The target was an SCP domain-containing protein from Plakobranchidae.

Target sequence: MNVFAETSLTLLATLTPVTRAAITALTESDRQFLLQKHNTYRANENAVTMPDLTWSASLASEAQAWADNCNFAHQTGQSWGENIAARTSGLSTNQNAMSLMVDQWTSESQYNTDGSFSCCSSSDYSCCHLTQVVWAATTEVGCGLAMCSTLTTSSGSMSDAAYLVCYYNPRGNSPTPTCTWDWSPYQVASK

Starting nanobody, numbered sequentially along its chain: EVQLVESGGGLVQPGGSLRLSCAASGFLLRYFYMSWVRQAPGKGLEWVSYISIIGDTTNYADSVKGRFTISRDNSKNTLYLQMNSLRAEDTASYYCARVNFFTGLPDVWGQGTLVTVSS

Here is the predicted structure of the unmutated complex.
Amino acid sequence: MNVFAETSLTLLATLTPVTRAAITALTESDRQFLLQKHNTYRANENAVTMPDLTWSASLASEAQAWADNCNFAHQTGQSWGENIAARTSGLSTNQNAMSLMVDQWTSESQYNTDGSFSCCSSSDYSCCHLTQVVWAATTEVGCGLAMCSTLTTSSGSMSDAAYLVCYYNPRGNSPTPTCTWDWSPYQVASK
Amino acid sequence: EVQLVESGGGLVQPGGSLRLSCAASGFLLRYFYMSWVRQAPGKGLEWVSYISIIGDTTNYADSVKGRFTISRDNSKNTLYLQMNSLRAEDTASYYCARVNFFTGLPDVWGQGTLVTVSS
């Protein structure tokens, strides 16, 4: 039993799928929800400093343009950080879908049991979405949300998928080649 | 050693209230979506509710909306279900479930706690 599955009511005389009209363009309330959700997770971290993010309209415009391409891939060649997620379930409202998708990123905390964040490194990408969400040096976020009738992936496609793209500036997950022990998103010692 | 243990079930009259608890051990609740699922006698499993990691989003089956409230206290590693305005059709074993985030399927179940709504 998939707890995120939602069943559309379909009348036998009209066998067309009920389109989930709830996934729409982001509203101001949706932008504030995404921002507050990031900042709640950031505030819960055990870091000496973890400033709240502010919303960037320019990052959001770029993230929306990428989401609208319906290509589930990281955009290359950009100077900002990027988290992407896609779902075909839990799409009853923008905020429910976005909550699930941000929580997909932050649920990676299960791989950070010793608190070292070594799960995000040059050889382990298990928690790199999480480390971007809680990257202390990042100051801005902007996101786009698309409903893709076909979302292209590296292995094929997903039908009727919501696609969330968030951009971050300054980008996280950017350890220098000489400082591999600095994979911690805190950038300073934890409290 | 990952375990979920429900408590708080019992016999209650229609219109009454109960609060179910689910204690988690062997893992930290704060990393997971959590769910309540119920099974009426002789029936299949019915999803009741789920709650997001920080509790900012909750979802309910139509049969319980407005009467049941899911909540969590991550500092106590405990999930709750407040059940108000109970009806005979709410009679079931209630299971706490940890959700595999990527599949949406429960991957850890409790043993259940029986709720009987009867006059």

All structures, and all verdicts on whether a mutation strengthened or weakened binding, were computed rather than measured.

The first step, Ser35Asn in CDR1, scored far below the starting design, which remained the reference (the best design so far). Ser35 had only grazed target Val3, and with asparagine the binder could not be placed reliably. There may have been no room for a larger polar group.

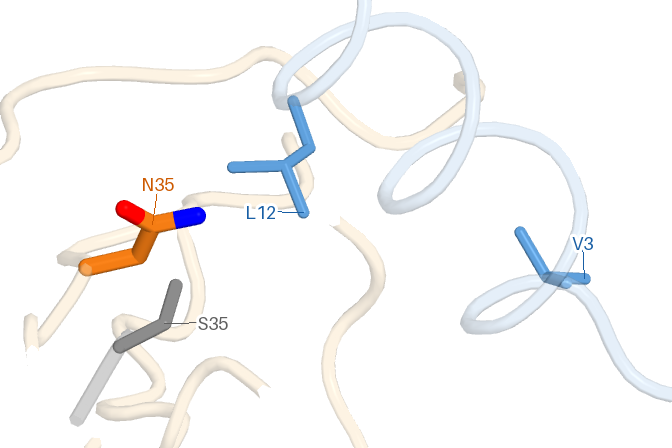
Ser35Asn near target Val3 and Leu12, with the old side chain gray, the new one orange and target residues blue. The close-ups each come from a single predicted structure, whose polar contacts are dashed; only those that persist from model to model count as bonds in the text.

Tyr50Asn in CDR2 gave stronger predicted binding and became the reference. The tyrosine had rested against target Val3 and Phe4, whereas the asparagine found no consistent partner. Elsewhere, binder Tyr31 reached target Gly115, and binder Asn74 and Asn100 gained hydrogen bonds to target Asn44 and Gln110, respectively. Removing the ring perhaps let the rest of the interface settle.

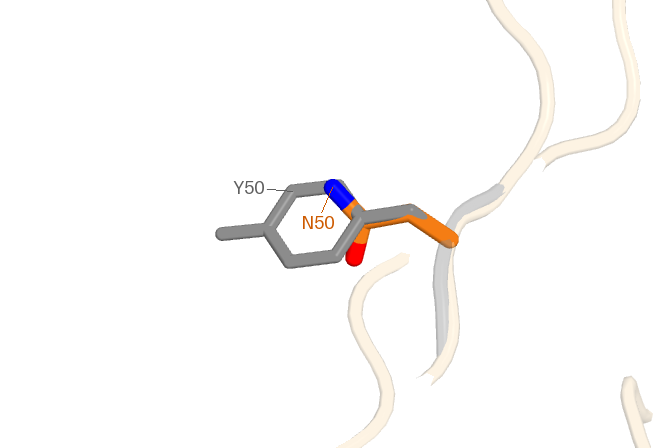
Tyr50Asn, with the old binder superimposed on the new pose and no target residue near enough to draw.

With Phe101Thr in CDR3, predicted binding was much weaker. Phe101 had lain against target Asp103, Gln104 and Ser107, its backbone hydrogen-bonded to Gln110. The mutant had no dependable pose, suggesting that threonine was too small or too polar to cover this stretch of helix.

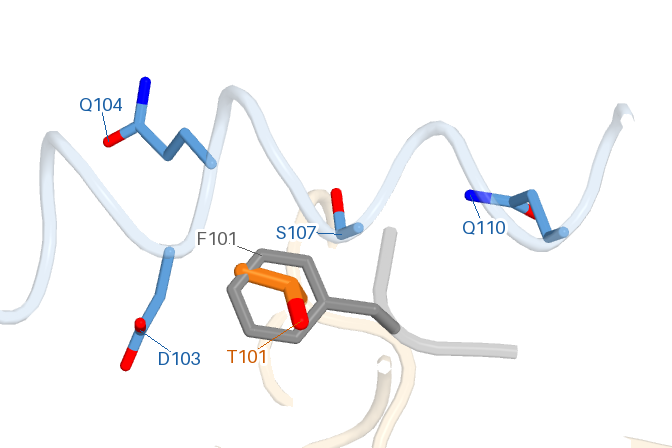
Phe101Thr beside target Asp103, Gln104, Ser107 and Gln110.

Tyr31Ser in CDR1 scored below the reference. Tyr31 had packed against target Ser109, Asn112, Thr113 and Gly115, with backbone hydrogen bonds to Ser109 and Gln110. Serine still bonded to those two residues but did not reach the loop beyond. New contacts with target Leu100 and Asp103 apparently failed to offset this and further losses at Thr113 and Asn44.

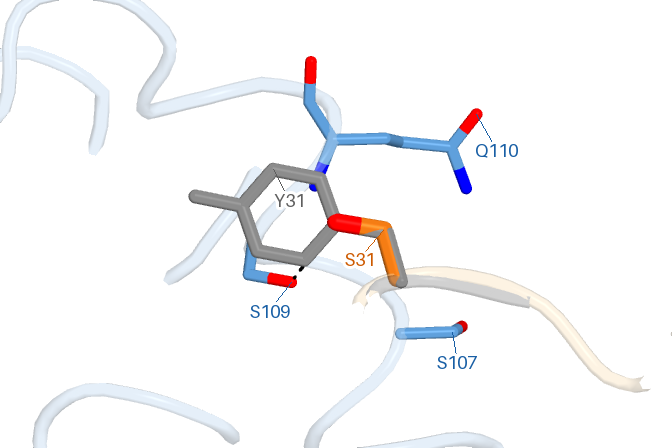
Tyr31Ser near target Ser107, Ser109 and Gln110, with the old binder superimposed on the new pose.

The CDR3 mutation Phe102Leu scored far below the reference. The ring had contacted target Ser107, Gln110 and Tyr111, and the leucine variant yielded no convincing complex. Hydrophobicity alone seemed insufficient where a broad, flat side chain had fitted.

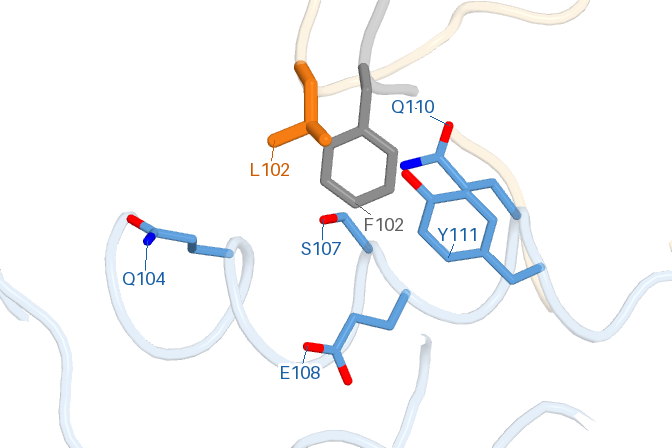
Phe102Leu among target Gln104, Ser107, Glu108, Gln110 and Tyr111.

Ile54Phe in CDR2 made predicted binding much weaker. Isoleucine had nestled against target Thr40, Tyr41 and Asn44, but phenylalanine left the binder's placement uncertain. This helical surface probably suited a compact, branched side chain better than a long, rigid ring.

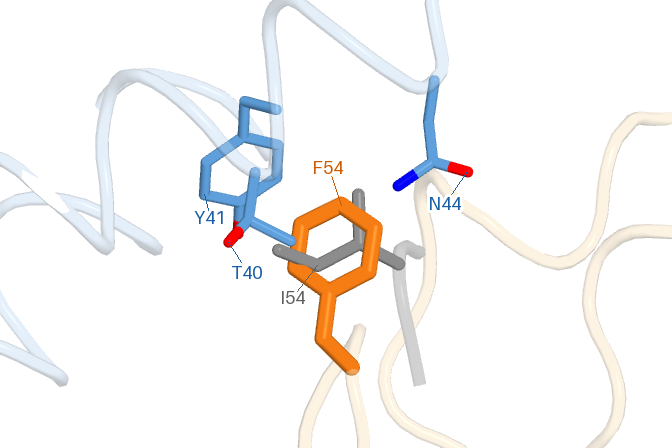
Ile54Phe beside target Thr40, Tyr41 and Asn44.

The next step, Arg30Gly in CDR1, scored far below the reference. Arginine had lain along target Asn44 and Asn46, while glycine merely brushed Tyr41. The binder shifted, and its Asn74 lost the hydrogen bond to target Asn44. Both lost packing and a more flexible backbone could have contributed.

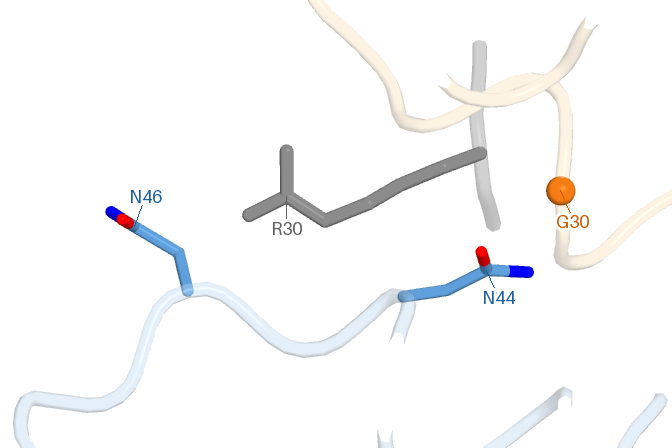
Arg30Gly near target Asn44 and Asn46.

At the same position, Arg30Thr gave much weaker predicted binding. No reliable pose emerged. Since threonine lacks glycine's flexibility, the likelier common cause was the loss of a long side chain able to reach target Asn44 and Asn46.

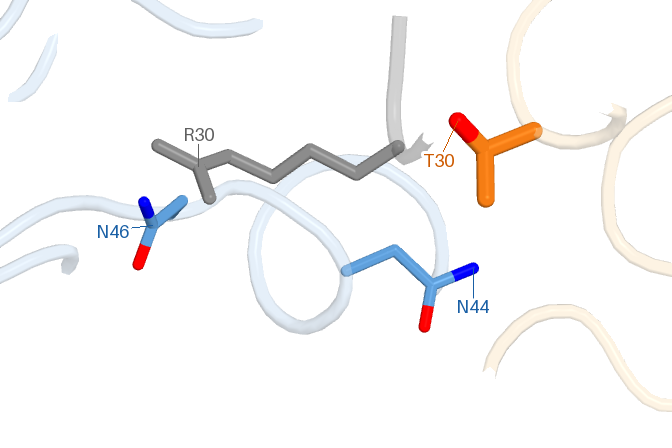
Arg30Thr near target Asn44 and Asn46.

Phe101Leu in CDR3 scored below the reference. Leucine still touched target Asp103 and Gln104 but not Ser107, and in a different pose its backbone bonded to target Arg87 instead of Gln110. The penalty was milder than with threonine, as if a larger hydrophobic group partly replaced the ring.

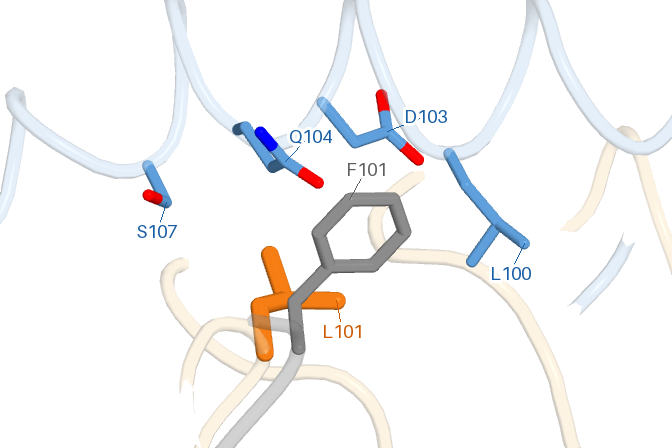
Phe101Leu near target Leu100, Asp103, Gln104 and Ser107, with the old binder superimposed on the new pose.

Predicted binding was far weaker after Asn100Gly in CDR3. The mutation removed the amide of a residue that had hydrogen-bonded to target Gln110, and the complex could no longer be modelled with confidence. Glycine may also have loosened the loop carrying binder Phe101 and Phe102.

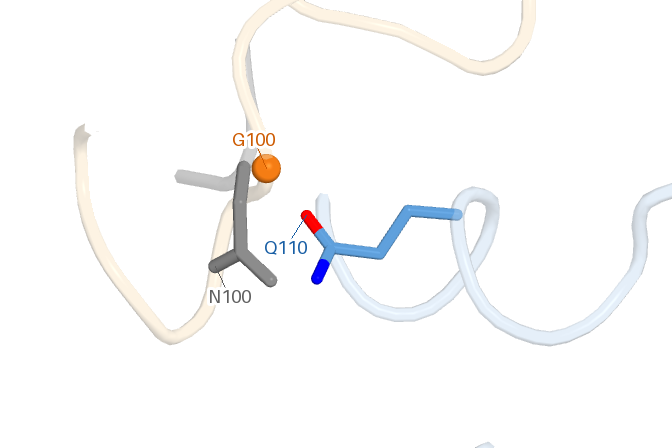
Asn100Gly near target Gln110, with the variant superimposed on the earlier pose.

Ile53Thr in CDR2 scored above the reference and was carried forward with Tyr50Asn. Isoleucine had pressed against target Tyr41 and Ser107, whereas threonine only skimmed Tyr41 and Ser109. As the pose shifted, binder Asp56 gained packing and a hydrogen bond with target Tyr41, and binder Thr57 bonded to target Lys37, although contacts with target Gly115 and Asn44 were lost. The smaller residue plausibly let its neighbours approach more closely.

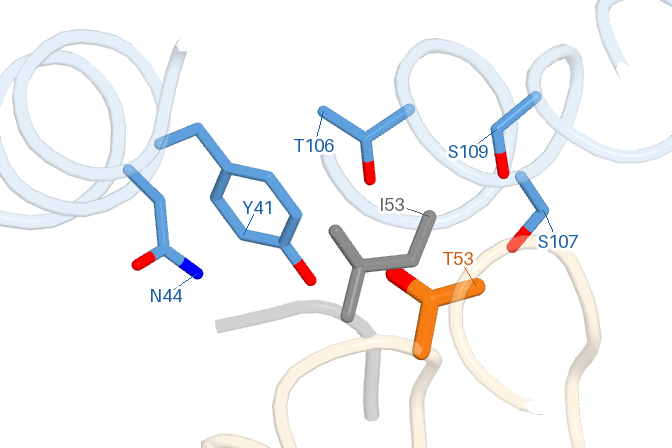
Ile53Thr among target Tyr41, Asn44, Thr106, Ser107 and Ser109.

Against this new reference, Tyr33Phe in CDR1 gave weaker predicted binding. The ring still met target Asp103 and now touched Ser107, but the hydrogen bond to Asp103 was gone. The binder moved, and its Phe102 lost contact with target Gln104 and Ser107. The hydroxyl, a good donor to a carboxylate, had probably helped fix the orientation.

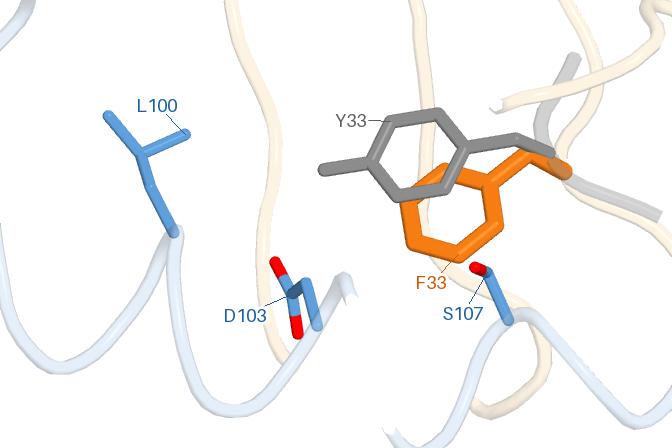
Tyr33Phe beside target Leu100, Asp103 and Ser107.

Thr57Tyr in CDR2 made predicted binding stronger and joined the reference. Threonine had hydrogen-bonded to target Lys37, Ser99 and Asp103. Tyrosine instead bonded to target Asn96 and spread over Asn96, Ser99 and Leu100, while binder Asn50 came into contact with target Val3. Broader packing on the helix appeared to outweigh the polar contacts given up.

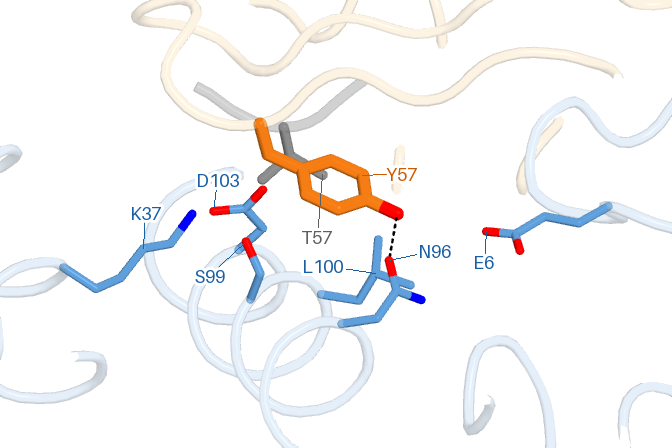
Thr57Tyr among target Glu6, Lys37, Asn96, Ser99, Leu100 and Asp103.

Tyr31His in CDR1 scored far below the updated reference. Tyrosine had covered target Ser109, Asn112 and Thr113, with backbone bonds to Ser109 and Gln110, but histidine gave no trustworthy pose. Size alone could not explain this, since the still smaller serine had kept a defined pose, albeit in an earlier design.

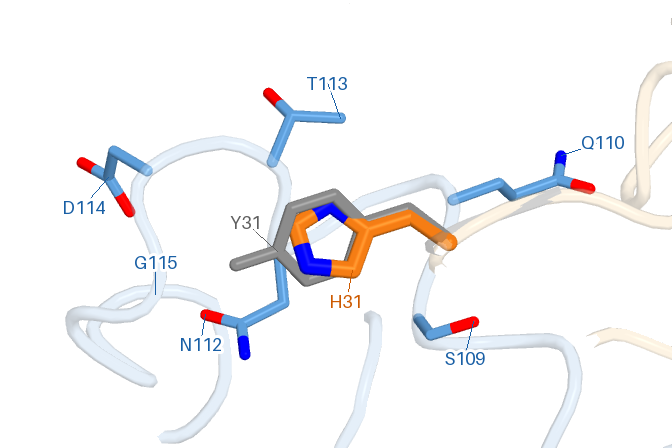
Tyr31His near target Ser109, Gln110 and Asn112 to Gly115, with the variant superimposed on the earlier pose.

With Tyr31Arg, predicted binding was much weaker than for the reference. Arginine preserved the tyrosine's contacts and even added a hydrogen bond to the backbone of target Asn112, so local contacts did not explain the result. The cost may have arisen elsewhere, as binder Phe32 parted from target Thr113 and binder Asp56 from target Tyr41.

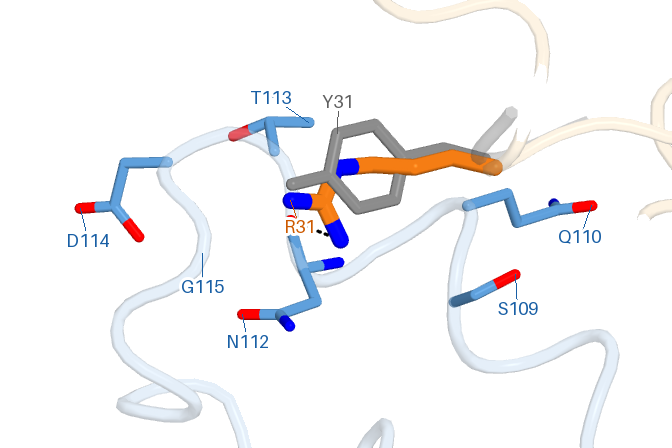
Tyr31Arg near target Ser109, Gln110 and Asn112 to Gly115.

The best design overall, Tyr50Asn/Ile53Thr/Thr57Tyr, scored far above the start and had a confidently predicted interface.

Final sequence: EVQLVESGGGLVQPGGSLRLSCAASGFLLRYFYMSWVRQAPGKGLEWVSNISTIGDYTNYADSVKGRFTISRDNSKNTLYLQMNSLRAEDTASYYCARVNFFTGLPDVWGQGTLVTVSS

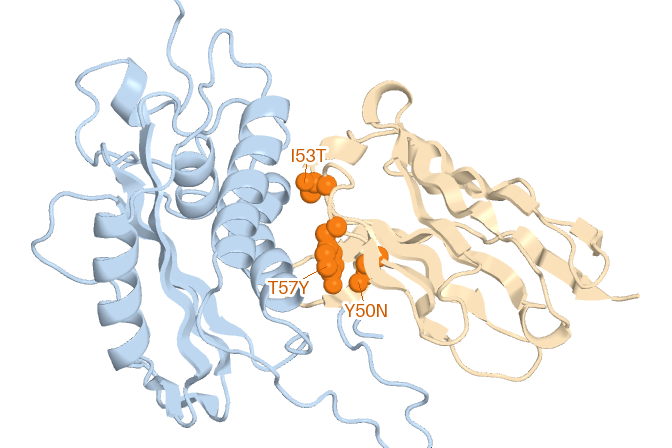
The final complex, with the target pale blue, the binder pale orange and the side chains of Tyr50Asn/Ile53Thr/Thr57Tyr as orange spheres.

The predictions favored aromatic side chains along the target's helical stretch from Asn96 to Tyr111. In the binder, this meant phenylalanine at 101 and 102, tyrosine at 57, tyrosine at 33 with its hydroxyl available to target Asp103, and tyrosine at 31, where the target helix gave way to a loop. Around target Thr40 to Asn46, they favored a compact isoleucine at binder position 54 and a long arginine at 30. Binder Asn100 supplied a polar link to target Gln110. The target's N-terminus was held by framework and CDR3 residues, including a backbone bond from binder Gly104 to target Val3, though these positions were largely untested.

Smaller polar residues were preferred at binder positions 50 and 53, apparently because they let other contacts form. The predictions disfavored added bulk at 35 and 54, shortening at 30 and 100, loss of the rings at 101 and 102 or the hydroxyl at 33, and every replacement tried at 31, even one that gained a hydrogen bond of its own.